# Nanobody mutations against a Dictyoglomus DUF2922 domain-containing protein

Target sequence: MATYSSRRYIRMIFKDSGGSNFTIRVPEPKDNITEQEILNAMDIIISQNIFQGRSGDLVEKVDARVIETNISDYYD

Starting nanobody (VHH): EVQLVESGGGLVQPGRSLTLSCAASGFTVSTLYVGWYRQAPGKQRELVAAIYLAMITDADSVKGRFTISRDNAKNSIYLQMNSLRPEDTALYYCAARDNSTAKTYWGQGTQVTVSS

Here is the predicted structure of the unmutated complex.
């Protein structure tokens, strides 16, 4: 069996209060995660002050994506 | 009390690897924000990588070369540092943050020196 694998992770980008971008990754998200669920999690991250940016608290959502990387494994 | 004990630093040649370890006591690493910071002489302390639950962040300057990991059974966090460069020379600190109190706990630091 030739095996193909894909690796998925969530990429969340925030802006801190000093204007710098701050990126959080979540590896291996559940298969059926939706963009709305990701945005809701980002709101919780901001409201609970879970992470601290380089220039202050995270205050703004900039981007949310599921990134998928395909890895092919062939015989050598 | 809360303690963080770093280990694994040393003098290494460019291109080599090191693994830093941080043993925690007085709290559970799985429930707090934990991470690695570094400070080079004359520079401000900067975040290298951190983990909270399943969420990971790392600095652009180490992306692809350094990997943070957590072992909940050993209550420890690690930093695998590959392809080390002279500019990675710094005192590396393990830190844990209790978001409910906004208090940050720091280890004593472990020195990493990358030089031929």
């Amino acid at each position: 069996m030739a095996t193909y694998s894909s690796r998925r992770y969530i990429r969340m980008i925030f802006k801190d209060s000093g204007g710098s971008n701050f990126t959080i990754r979540v590896p291996e998200p559940k298969d059926n995660i939706t963009e709305q669920e990701i945005l809701n999690a980002m709101d919780i991250i901001i409201s609970q002050n879970i992470f601290q940016g380089r220039s202050g608290d995270l205050v703004e959502k900039v981007d949310a994506r599921v990134i998928e990387t395909n890895i092919s494994d062939y015989y050598d | 009390e809360v303690q963080l004990v770093e280990s694994g630093g040393g003098l290494v040649q460019p291109g080599r690897s090191l693994t830093l370890s941080c043993a925690a006591s007085g709290f559970t690493v799985s429930t707090l924000y934990v991470g690695w910071y570094r400070q080079a002489p004359g520079k401000q302390r900067e975040l290298v990588a951190a983990i909270y639950l399943a969420m990971i962040t790392d600095a652009d300057s180490v992306k692809g070369r350094f990997t943070i990991s957590r072992d909940n059974a050993k209550n420890s966090i690690y930093l695998q540092m590959n392809s080390l460069r002279p500019e990675d020379t710094a005192l590396y600190y393990c830190a844990a943050r209790d978001n409910s109190t906004a208090k940050t706990y720091w280890g004593q630091g472990t020195q990493v020196t990358v030089s031929s």

The site on this DUF2922 protein combines a strand, Phe22 to Pro27, with helix residue Ile45 and a loop, Asn49 to Gln52. The binder's CDR2 lies along the strand: Ile56 pairs backbones with target Arg25, Thr57 hydrogen-bonds to the backbone of target Thr23, and Asp58 forms a salt bridge with target Arg25. Binder Tyr33, Tyr52, Met55 and Thr57 gather around target Phe51.

Numbering is sequential along each chain, with no antibody scheme. All structures and outcomes here are computed predictions, untested at the bench.

## p.Asp58Ser and p.Asn99Ser

With p.Asp58Ser and p.Asn99Ser, the complex is predicted to form far less readily than with the starting design. Ser58 lacks the charge that pairs with target Arg25, while binder Asn99 has no stable contact to lose. That makes the salt bridge the likelier cause, though the mutant cannot be placed reliably.

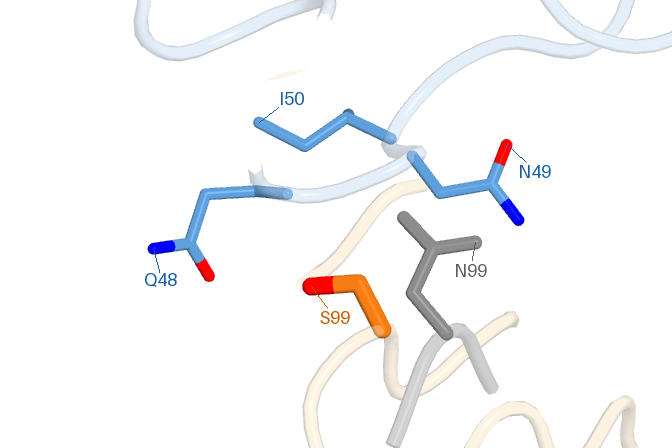
Binder p.Asn99Ser near target Gln48, Asn49 and Ile50, with the old side chain gray, the new one orange and target residues blue. Dashes in these pictures mark polar contacts in a single prediction; the text goes by what most predictions agree on, which may be fewer bonds.

## p.Asp58Arg

From what the model says, p.Asp58Arg likely diminishes binding greatly. No trustworthy pose emerges, but replacing an acid with a positive charge beside target Arg25 plausibly turns attraction into repulsion.

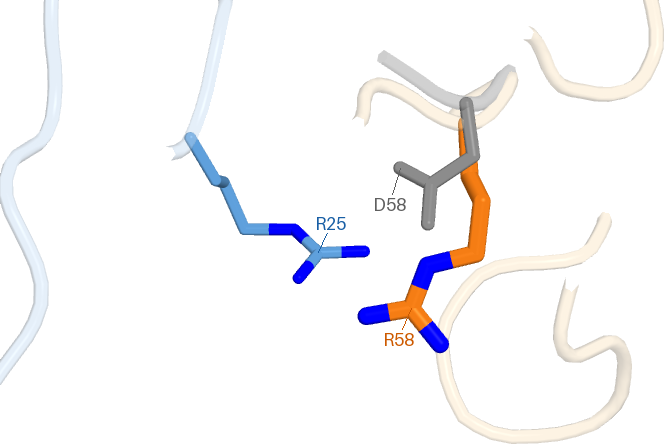
Binder p.Asp58Arg, laid onto the earlier pose, beside target Arg25.

## p.Tyr52Met and p.Asn99His

Applied to the current lead, p.Tyr52Met with p.Asn99His strongly disfavors predicted binding. The binder's Tyr52 ring rests against target Ile50 and Phe51, and a flexible methionine may cover them poorly. The mutant's pose is uncertain, and His99 could share the blame.

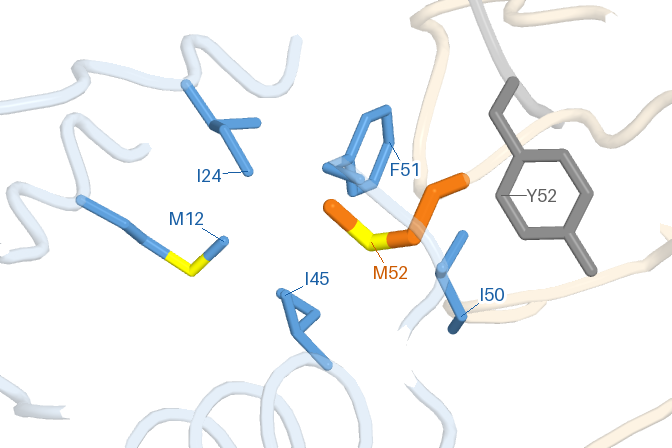
Binder p.Tyr52Met with target Ile24, Ile45, Ile50 and Phe51.

## p.Ile56Asn and p.Asn99Lys

If the binder takes p.Ile56Asn and p.Asn99Lys, the complex is expected to form much less readily. Binder Ile56 pairs with the target strand and leans on target Pro27. Asparagine is polar and a poorer strand former, so both roles may suffer, but no dependable pose confirms this or clears Lys99.

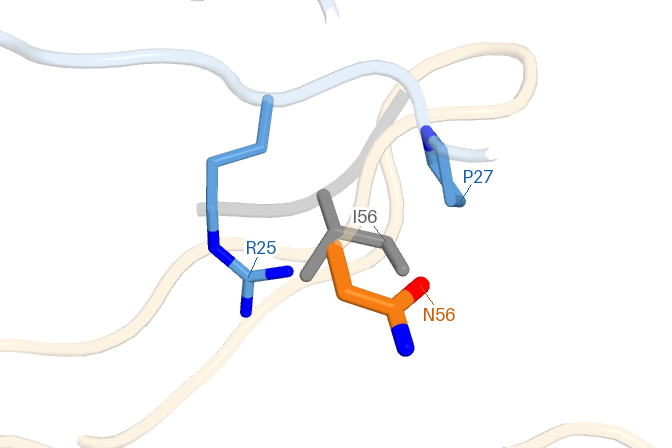
Binder p.Ile56Asn, laid onto the earlier pose, with target Arg25 and Pro27.

## p.Ile56Gln and p.Arg97Leu

The model suggests that p.Ile56Gln with p.Arg97Leu sharply diminishes binding. Position 56 again turns polar beside target Pro27, and leucine replaces an arginine that only grazes target Asn49 and Ile50. Either could matter, and the new arrangement is unresolved. The starting design remains the current lead.

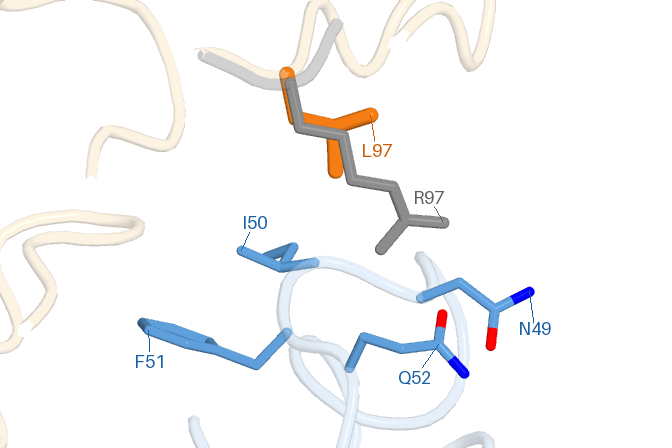
Binder p.Arg97Leu, laid onto the earlier pose, with target Asn49 to Gln52.

## p.Ala54Arg and p.Ala102Arg

Adding p.Ala54Arg and p.Ala102Arg favors predicted binding. Where binder Ala54 only skims the strand, Arg54 lies against target Val26 and hydrogen-bonds to the backbone of target Pro27 and Glu28. Binder Arg102 brushes target Asn49, where alanine has no steady contact. The longer reach at 54 looks the more useful, but neither mutation is isolated. Both carry forward.

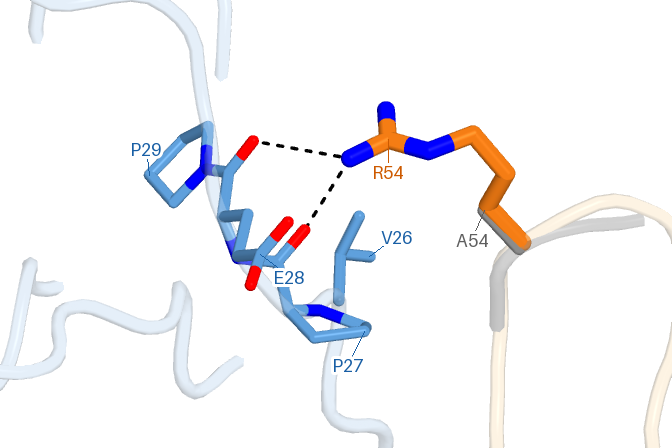
Binder p.Ala54Arg with target Val26 to Pro29.

## p.Tyr33Gln

After p.Tyr33Gln, the complex is predicted to form more readily. Glutamine keeps tyrosine's contact with target Phe51 and adds a hydrogen bond to the backbone of target Ile50, probably because its flexible amide can reach where a rigid ring cannot. This mutant becomes the current lead.

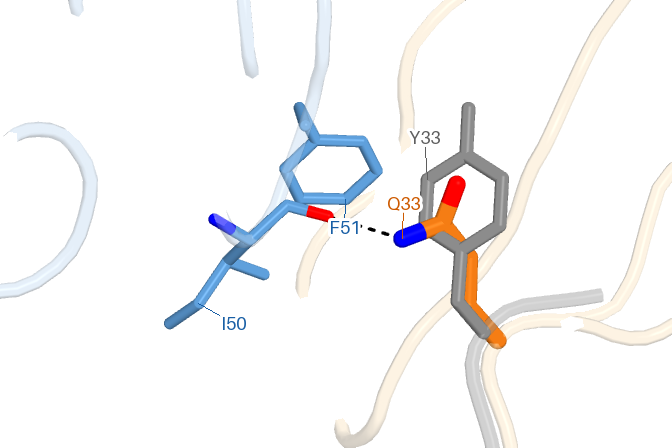
Binder p.Tyr33Gln with target Ile50 and Phe51.

## p.Gln33Trp and p.Ile56Leu

According to the model, p.Gln33Trp with p.Ile56Leu likely weakens binding greatly. The contacts don't explain it: Trp33 keeps the bond to target Ile50 and adds packing there, while Leu56 retains the contacts with target Arg25 and Pro27. Bulk at 33 or lost beta-branching at 56 might be responsible.

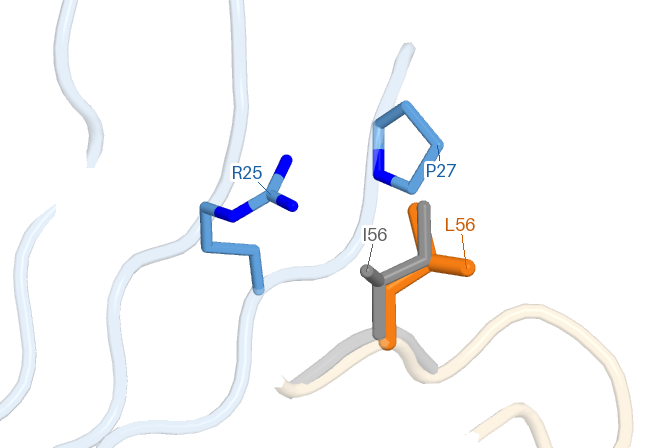
Binder p.Ile56Leu with target Arg25 and Pro27.

## p.Asn99Val

On the current lead, p.Asn99Val is roughly binding-neutral in the model. Valine turns a glancing contact with target Ile50 into packing, and binder Met55 now reaches that residue too. Extra hydrophobic contact here apparently buys little, and Asn99 stays.

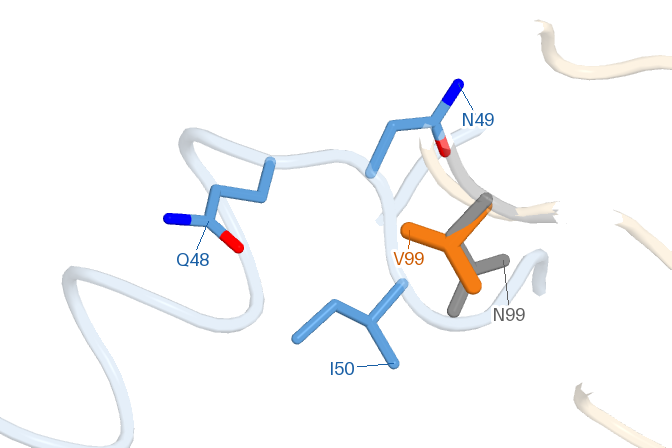
Binder p.Asn99Val with target Gln48, Asn49 and Ile50.

## p.Arg54Phe and p.Thr57Gln

With p.Arg54Phe and p.Thr57Gln, the modelled complex forms far less readily. Phenylalanine cannot donate arginine's hydrogen bonds, and glutamine may be too long for threonine's place between target Phe22, Thr23 and Phe51. Without a reliable pose, both explanations are tentative.

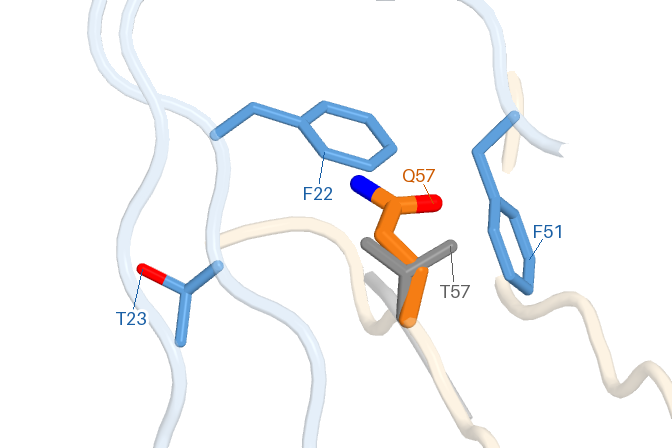
Binder p.Thr57Gln with target Phe22, Thr23 and Phe51.

## p.Gln33His and p.Arg97Met

The prediction is that p.Gln33His with p.Arg97Met greatly diminishes binding. In the current lead, Gln33 and Arg97 both hydrogen-bond to the backbone of target Ile50. His33 keeps only the packing against target Phe51, and Met97 hardly reaches the loop, so that backbone probably goes unsatisfied.

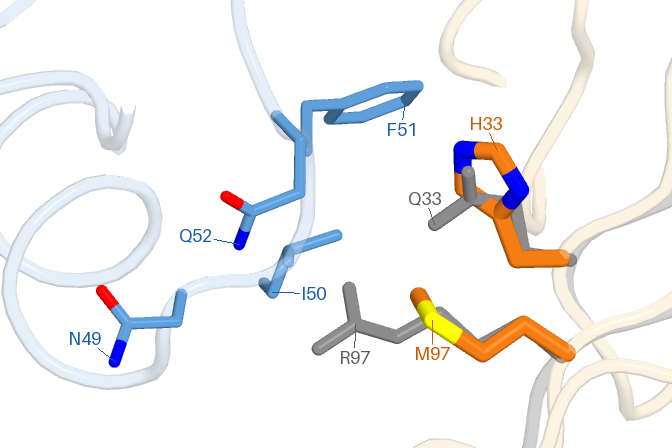
Binder p.Gln33His and p.Arg97Met with target Asn49 to Gln52.

## p.Arg97His

Applied alone, p.Arg97His disfavors predicted binding. Histidine loses the bond to the backbone of target Ile50 and finds no lasting contact, suggesting that the position needs arginine's reach.

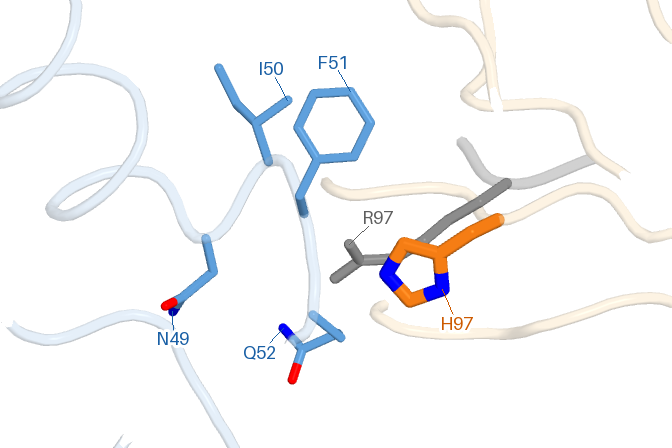
Binder p.Arg97His with target Asn49 to Gln52.

## p.Thr57Trp

If the binder undergoes p.Thr57Trp, the complex is expected to form far less readily. Tryptophan still meets target Phe22 but gives up target Phe51 and the bond to target Thr23. Threonine seems to suit this spot by offering both a methyl and a hydroxyl in little space.

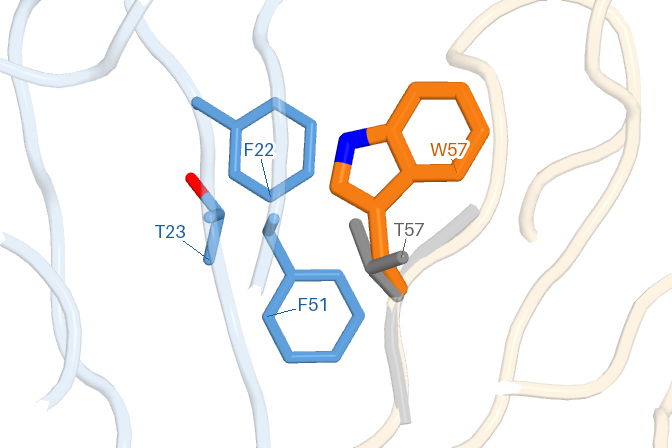
Binder p.Thr57Trp with target Phe22, Thr23 and Phe51.

## p.Arg54Lys and p.Ile56Ser

From what the model says, p.Arg54Lys with p.Ile56Ser likely diminishes binding. Lys54 stays against target Val26 but loses arginine's hydrogen bonds, while Ser56 keeps the strand pairing but lets go of target Pro27. Binder Lys63 also comes near the like-charged target Arg25. Any of these could contribute.

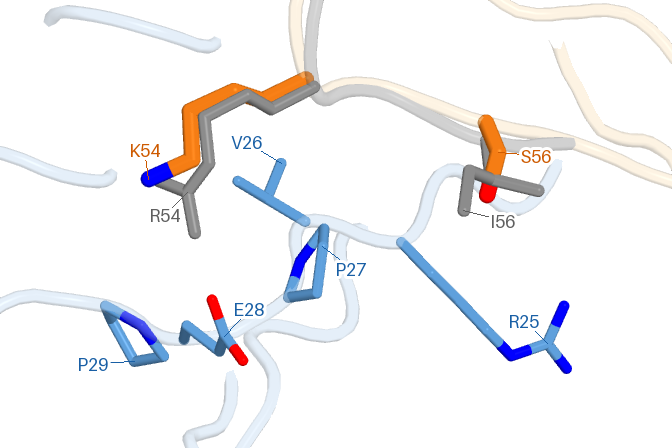
Binder p.Arg54Lys and p.Ile56Ser with target Arg25 to Pro29.

## p.Leu32Tyr and p.Gln33Arg

Together, p.Leu32Tyr and p.Gln33Arg favor computed binding. Arg33 preserves glutamine's contacts and adds a hydrogen bond to target Gln52, while binder Arg97 gains one to target Asn49. Neither leucine nor tyrosine at 32 steadily touches the target, so the richer polar network is the likelier explanation, though Tyr32 may help indirectly. Both mutations join the current lead.

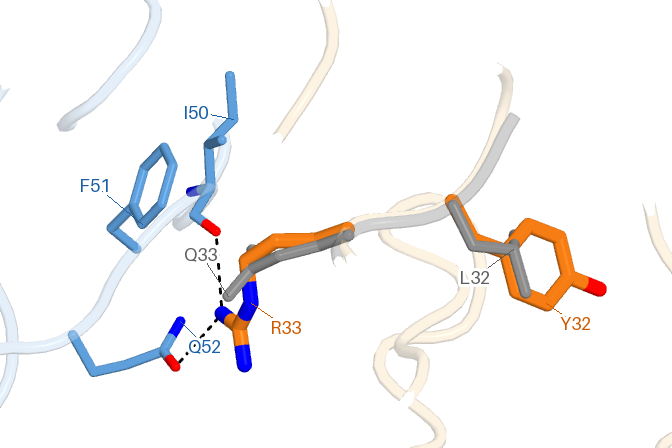
Binder p.Gln33Arg and p.Leu32Tyr with target Ile50, Phe51 and Gln52.

## p.Ile56Gln and p.Thr57Tyr

With p.Ile56Gln and p.Thr57Tyr, the complex is predicted to form less readily. Gln56 holds the backbone pairing but loses packing against target Arg25 and Pro27, and Tyr57 retains only target Phe22. A new contact between binder Asn99 and target Ile50 apparently cannot compensate.

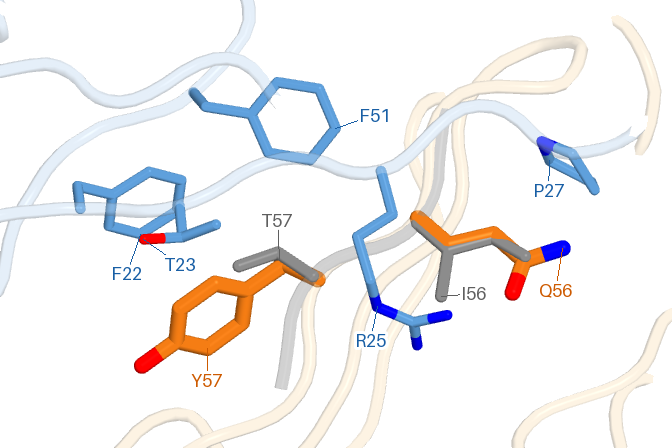
Binder p.Ile56Gln and p.Thr57Tyr with target Phe22, Thr23, Arg25, Pro27 and Phe51.

## p.Arg54Lys

In the model, p.Arg54Lys alone likely has little effect on binding. Lysine loses the bonds to target Pro27 and Glu28 and merely skims the strand, so those bonds appear dispensable, at least while the positive charge remains. This points to Ser56 as the main cost in the earlier pair, although the background differs. Arg54 stays.

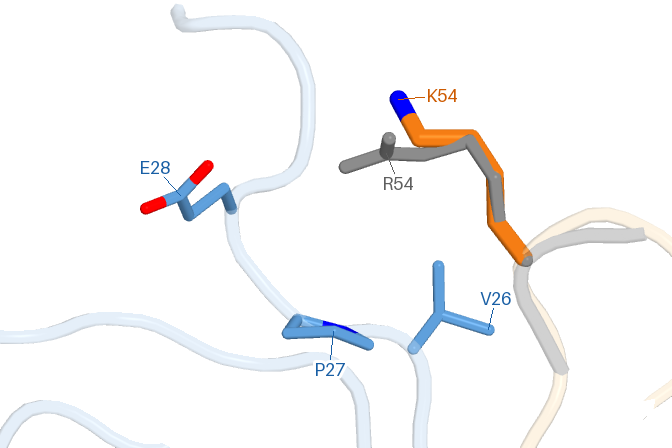
Binder p.Arg54Lys with target Val26, Pro27 and Glu28.

## What this target wants from a binder

The best design overall carries p.Leu32Tyr, p.Tyr33Arg, p.Ala54Arg and p.Ala102Arg. It has a confidently modelled interface and is predicted to bind far better than the start.

Final sequence: EVQLVESGGGLVQPGRSLTLSCAASGFTVSTYRVGWYRQAPGKQRELVAAIYLRMITDADSVKGRFTISRDNAKNSIYLQMNSLRPEDTALYYCAARDNSTRKTYWGQGTQVTVSS

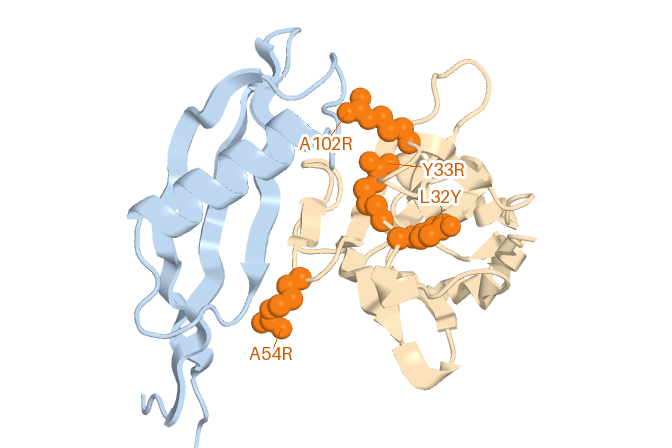
The final complex, with the target pale blue, the binder pale orange and side chains that differ from the start as orange spheres.

Along the target strand, the predictions favor a binder with hydrophobic, beta-branched Ile56, compact Thr57, and acidic Asp58 facing target Arg25. Arginine and lysine serve about equally at binder position 54. Binder Tyr52 and Met55 cover the hydrophobic patch around target Phe51, and framework Leu47 meets target Phe22, though positions 47 and 55 are never varied.

At the target loop, the predictions favor long hydrogen-bond donors in the binder: arginine or glutamine at 33, and arginine at 97. Added packing at 99 brings no clear gain. They argue against charge reversal at 58, bulk at 57 and shorter side chains at 97, and, from paired mutations only, against polar residues at 56 or losing the ring at 52.